# Substitutions in a minibinder against a putative quinol monooxygenase

A phenylalanine, set beside a lysine on a helix, marked the site studied on the putative quinol monooxygenase of Clostridioides mangenotii. A 66-residue minibinder laid two helices across this surface and the neighbouring strand.

Target sequence: MIKIIAKFFIKENELDNALNLCERLVVETRKEDGCISYEVYQDKSYKNQIVILEEWKNQDCLDNHSQADHFKYYVPQIVELSKDKTTNFYTKII

Starting binder: QRALSRSEFEEAYDEAFDAAFAEYRRLRAEARARGLLTPEVYQQLYDFFQDVFFDIYRRLVKRLSQ

Backbone model:
Amino acid sequence: MIKIIAKFFIKENELDNALNLCERLVVETRKEDGCISYEVYQDKSYKNQIVILEEWKNQDCLDNHSQADHFKYYVPQIVELSKDKTTNFYTKII
Amino acid sequence: QRALSRSEFEEAYDEAFDAAFAEYRRLRAEARARGLLTPEVYQQLYDFFQDVFFDIYRRLVKRLSQ
């Protein structure tokens, strides 16, 4: 199981556009084989900071995700609406 | 500057992906086979792949939108 925290620092005045793309991305991503969870959270203090909390069965499922049609369309556009993005990978240890 | 269609976004993605992702996967598999795929190396390979991918992707989108 691979845990991912993807953090997006959305550009000023682009939050609604980014969230619209995220909503569509989430609907399709949750249908993918090996997607255990895929949830979007907004930072309580910094409204333009959002995170996608993801859990994937294994690396092959995650690699397939990056080749899905909805990924190709939505994810790069969300990144371009962002000033910055960080992506970090975790393994469950407890 | 014009808005791109969904197929144009996917085309830009595919071209940038073909240039960047295969190398990332190859390096990741090679590092794993040699017992060198630490979490730090994994992150470094991913970050490099993302930098290359988006450099190409942005140029393609800009060209297509002109």

All structures were computer models, and the effects on binding were predicted from them rather than measured. Each variant carried one substitution in the working design, the best binder up to that point, and substitutions were kept only where stated.

(1) Q43D put a short acid on binder helix 2, where Gln43 had hydrogen-bonded to the backbone of target Thr87. Per the model, it probably impaired recognition severely. No reliable complex emerged, perhaps because aspartate lacks the reach and the amide of glutamine.

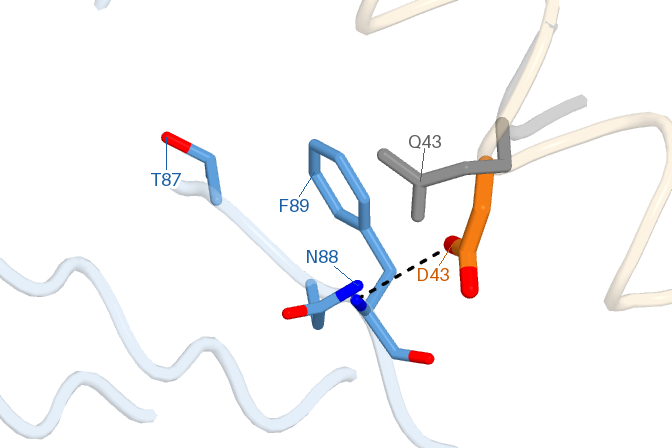
Q43D is shown with target Thr87, Asn88 and Phe89, with the old side chain gray, the new one orange and target residues blue. Dashes in these pictures mark polar contacts in a single prediction; a bond that most other predictions lack is treated as absent in the text.

(2) D14H replaced a helix 1 aspartate that lay against target Lys72 in a salt bridge. In the prediction, it seemed to strongly disfavor complex formation. The binder could not be placed with confidence, suggesting that a mostly neutral histidine was a poor partner for the lysine.

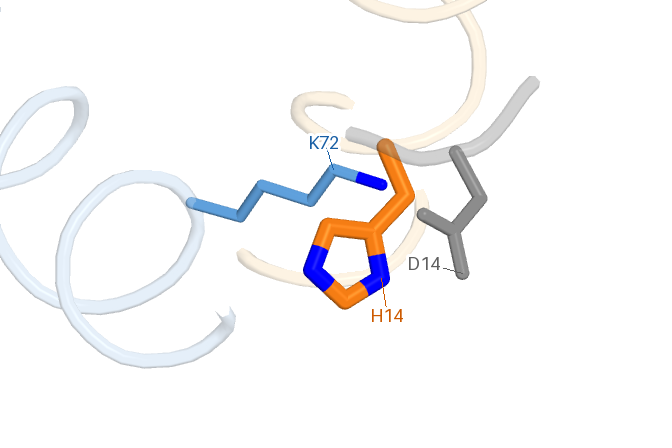
D14H is shown with target Lys72.

(3) R28W replaced a helix 1 arginine that touched target Gln59 and paired with target Asp63. The variant was a worse predicted binder than the working design. Trp28 found no stable partner, and binder Phe17 and Phe21 lost contacts, so the arginine may have held this stretch of helix against the target.

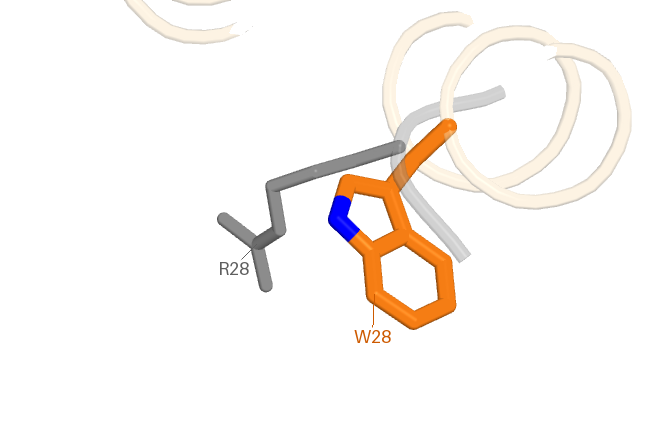
R28W is shown with the earlier binder superimposed on the new pose.

(4) R58I removed a helix 2 arginine that formed a salt bridge with target Glu80. It weakened predicted binding. Ile58 only grazed Glu80, and binder Phe9 lost contact with target Tyr73 and Gln77. A branched hydrocarbon may have been ill suited to this polar spot.

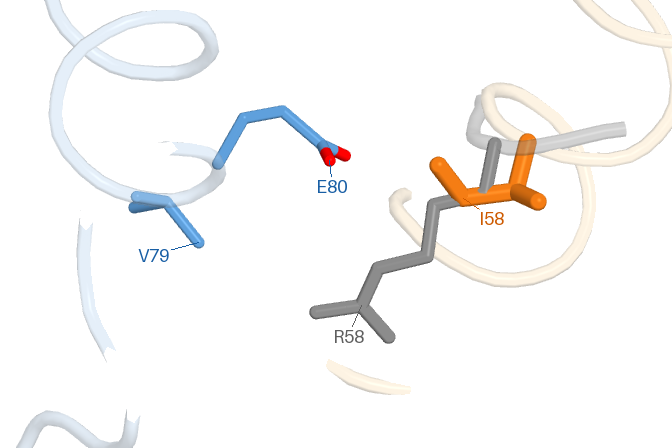
R58I is shown with target Val79 and Glu80.

(5) Y13F removed the hydroxyl of a helix 1 tyrosine that hydrogen-bonded to the backbone of target Ser66 and touched target Phe71, Lys72 and Pro76. The model suggested a far more potent binder, and this became the working design. Phe13 kept Lys72 and Pro76, while binder Phe17 gained Phe71 and Lys72, and binder Arg6 and Phe9 lost their packing. Giving up the hydrogen bond may have let the neighbouring rings settle more favorably on the target helix.

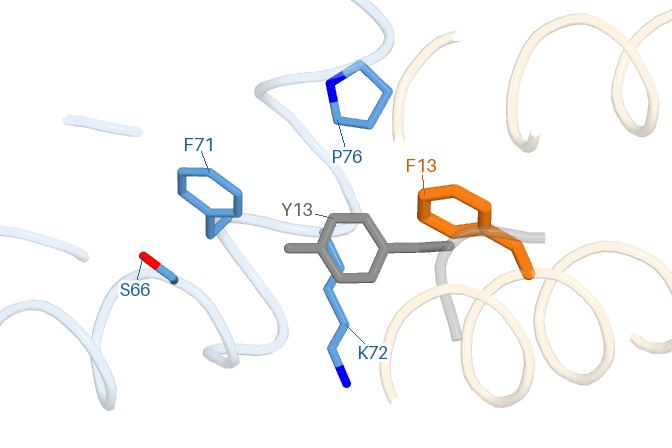
Y13F is shown with target Ser66, Phe71, Lys72 and Pro76.

(6) Q50E placed an acid on helix 2, where Gln50 now hydrogen-bonded to target Lys85. The interaction was predicted to be strongly disfavored. Glu50 formed a salt bridge with Lys85, but binder Phe53 and Phe54 parted from target Phe71 and Lys85, respectively. The ion pair may not have repaid the cost of stripping water from a charge.

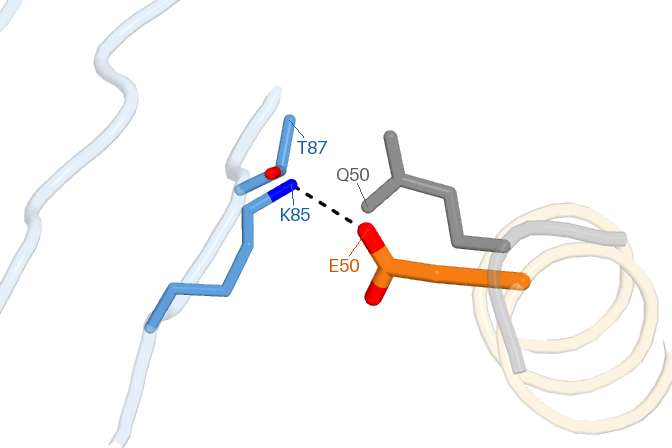
Q50E is shown with target Lys85 and Thr87.

(7) Q50L exchanged the same partner of target Lys85 for a nonpolar side chain. According to the model, recognition was probably greatly impaired. No dependable pose was found. Together with Q50E, this suggested a need for a side chain that was polar but neutral.

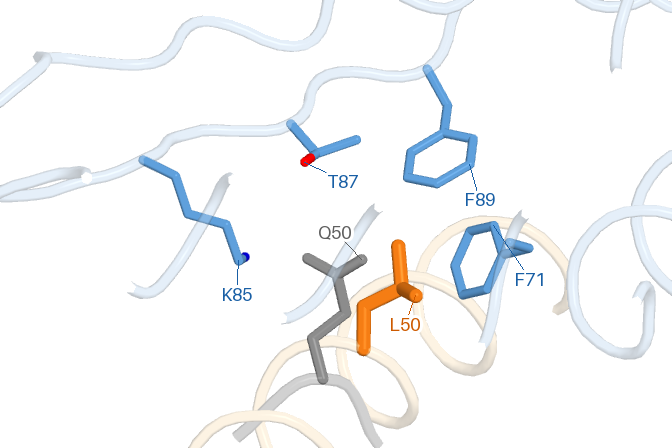
Q50L is shown with target Phe71, Lys85, Thr87 and Phe89.

(8) E10D shortened a helix 1 acid that only brushed target Tyr73. It seemed to leave modelled complex formation about the same and was not kept. Asp10 made no lasting contact, consistent with a peripheral position.

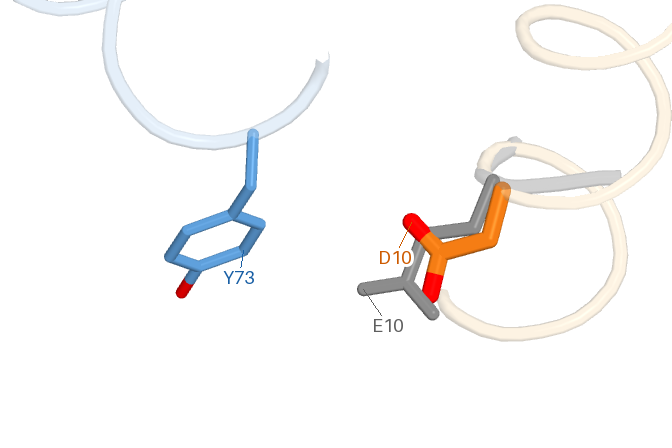
E10D is shown with target Tyr73.

(9) Y46L replaced a helix 2 ring resting on target strand residues Thr87 and Phe89. The variant was computed to be a much worse binder. Leu46 reached only Phe89, and binder Gln50 lost its hydrogen bond to target Lys85. Leucine was probably too small to cover the strand.

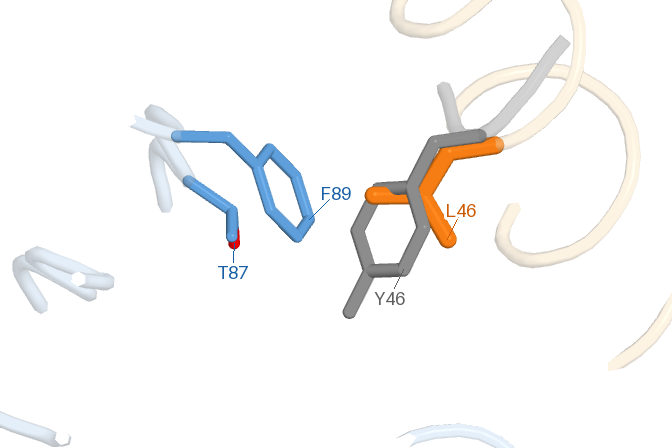
Y46L is shown with target Thr87 and Phe89.

(10) F21V shrank a helix 1 residue that spanned target Asp63, Ser66 and Gln67. It weakened binding in the model. Val21 retained only Gln67, and although binder Arg25 now packed against Asp63, this apparently did not make up for the broad face of the ring.

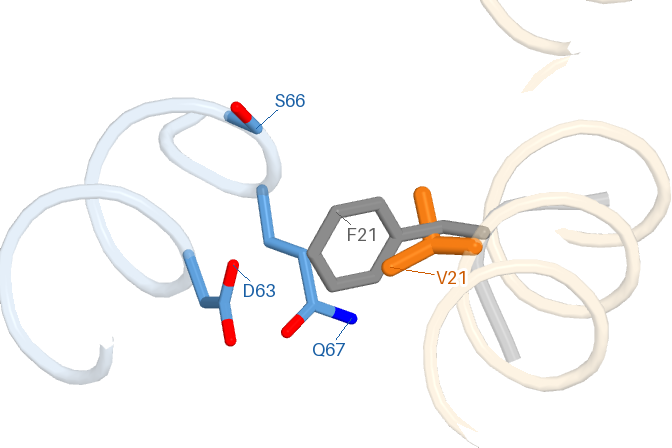
F21V is shown with target Asp63, Ser66 and Gln67.

(11) R28T put a small polar residue in place of the arginine contacting target Gln59 and Asp63. The prediction pointed to a far less potent binder. Thr28 held no steady contact, binder Tyr42 switched its hydrogen bond from Gln59 to Asp63, and binder Tyr24 also bonded to Asp63. As with tryptophan, losing the long, positive side chain was the likely cost.

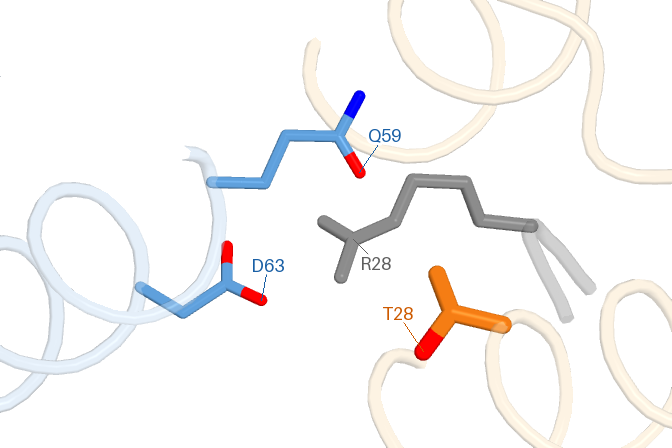
R28T is shown with target Gln59 and Asp63.

(12) R58D reversed the charge of the arginine paired with target Glu80. The interaction was expected to be essentially unaffected, and Arg58 stayed. Asp58 sat near the like charge of Glu80, so the contacts did not explain this tolerance. Taken with R58I, it suggested that polarity mattered more than the salt bridge.

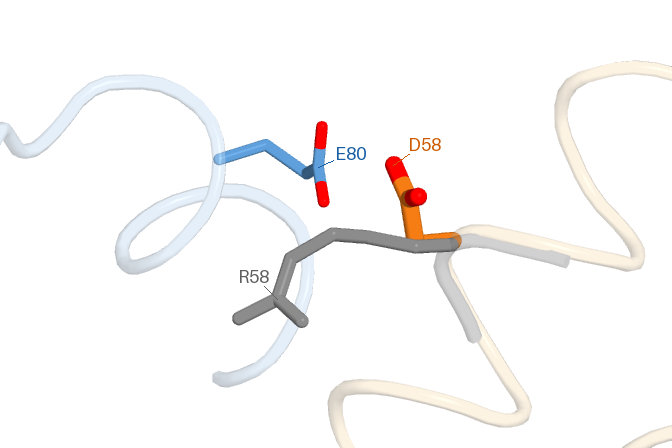
R58D is shown with target Glu80.

(13) F17Y added a hydroxyl to the helix 1 ring nestled against target Ser66, Phe71 and Lys72. Per the model, it probably impaired recognition sharply. Tyr17 merely skimmed target Gln67, and binder Asp18 lost its salt bridge to Lys72. There may have been no room for the hydroxyl where the ring had sat.

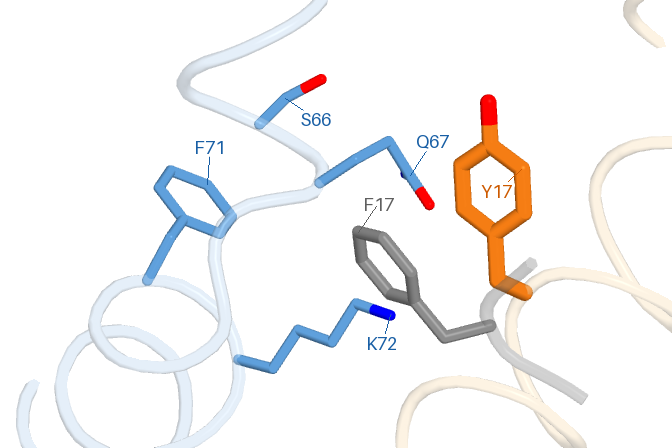
F17Y is shown with target Ser66, Gln67, Phe71 and Lys72.

(14) Q43T shortened the glutamine that bonded to the backbone of target Thr87 and now also touched target Phe89. It appeared to strongly disfavor the computed complex. As with aspartate, no trustworthy pose resulted, which suggested that reaching the strand required the length of glutamine.

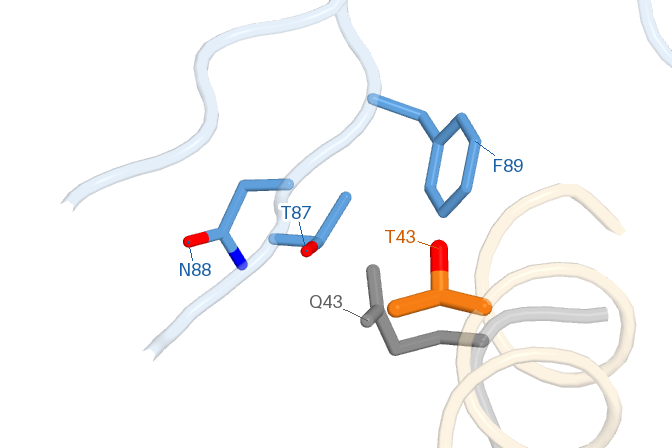
Q43T is superimposed on the earlier design's pose, with target Thr87, Asn88 and Phe89.

(15) F53I replaced a helix 2 ring that lay on target Phe71 and Pro76. The variant was a better predicted binder and became the working design. Ile53 scarcely met Phe71, and binder Phe54 lost contact with target Lys85. These losses did not explain the gain, though relief of crowding among the rings was one possibility.

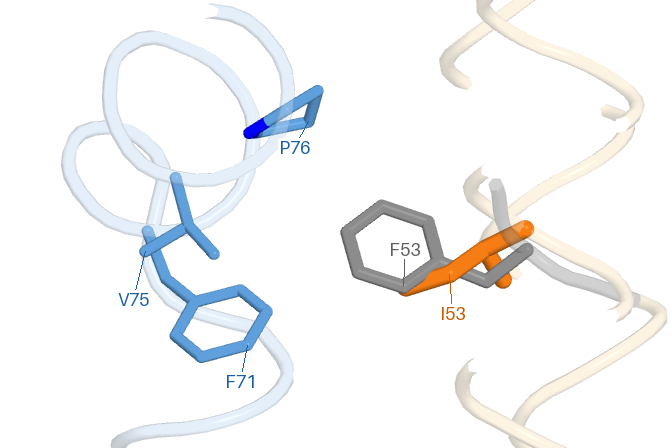
F53I is shown with target Phe71, Val75 and Pro76.

(16) R25S removed the other helix 1 arginine bridged to target Asp63. The model suggested that it made the binder less potent. Ser25 had no stable contact, and binder Tyr24 engaged Asp63, while binder Tyr42 and Gln43 lost their hydrogen bonds to the target. The salt bridge may have helped to position both helices.

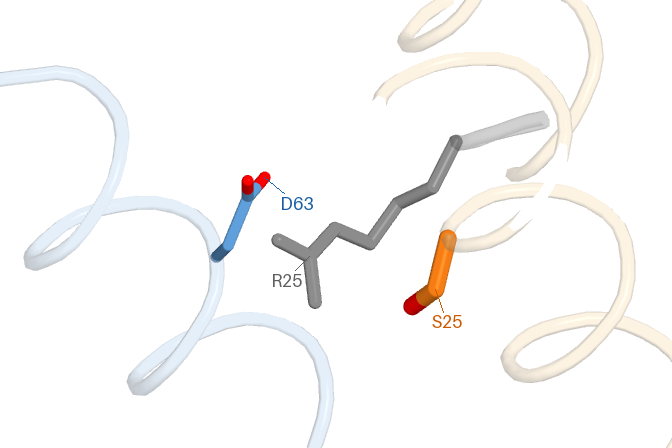
R25S is shown with target Asp63.

(17) F17V put a small branched residue in place of the ring on target Ser66, Phe71 and Lys72. The modelled interaction was strongly disfavored. Val17 kept only Lys72. Binder Phe49 and Ile53 picked up Ser66 and Phe71, respectively, but apparently could not replace a ring that fitted all three.

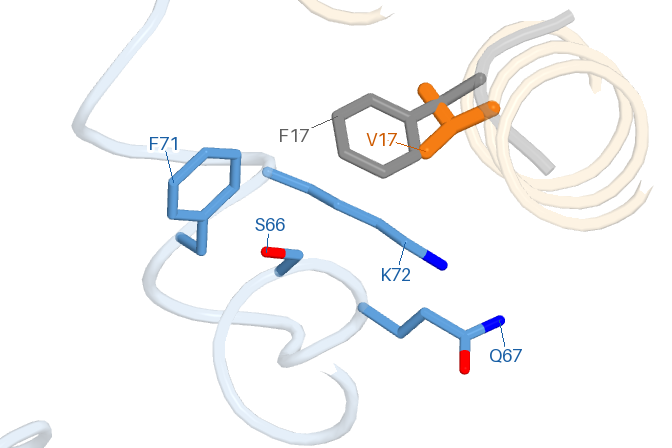
F17V is shown with target Ser66, Gln67, Phe71 and Lys72.

The best design overall combined Y13F and F53I. It had a confidently modelled interface and was predicted to bind far better than the starting design.

Final binder: QRALSRSEFEEAFDEAFDAAFAEYRRLRAEARARGLLTPEVYQQLYDFFQDVIFDIYRRLVKRLSQ

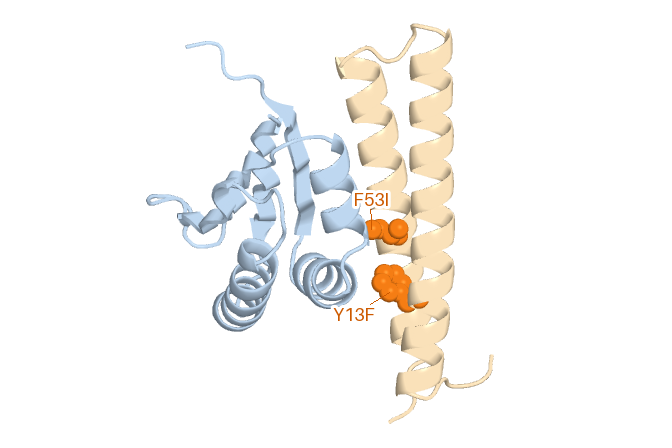
The final complex is shown with the target pale blue, the binder pale orange and the side chains changed by Y13F and F53I as orange spheres.

The predictions favored an aromatic centre flanked by polar anchors. On binder helix 1, phenylalanine was preferred to tyrosine at positions 13 and 17, over the patch formed by target Phe71, Lys72 and Pro76, and to valine at 17 and 21. They also favored Asp14 opposite target Lys72, and Arg25 and Arg28 opposite target Asp63.

On binder helix 2, the predictions favored long, neutral amides at 43 and 50, for the target's Thr87 backbone and Lys85, with the ring of Tyr46 across target Thr87 and Phe89. Isoleucine was preferred to phenylalanine at 53, and position 58 accepted either arginine or aspartate but fared worse with isoleucine. The changes to avoid, by these predictions, were neutralizing position 14, 25 or 28, shortening Gln43, making Gln50 acidic or nonpolar, adding a hydroxyl at 13 or 17, and shrinking the rings at 17, 21 or 46.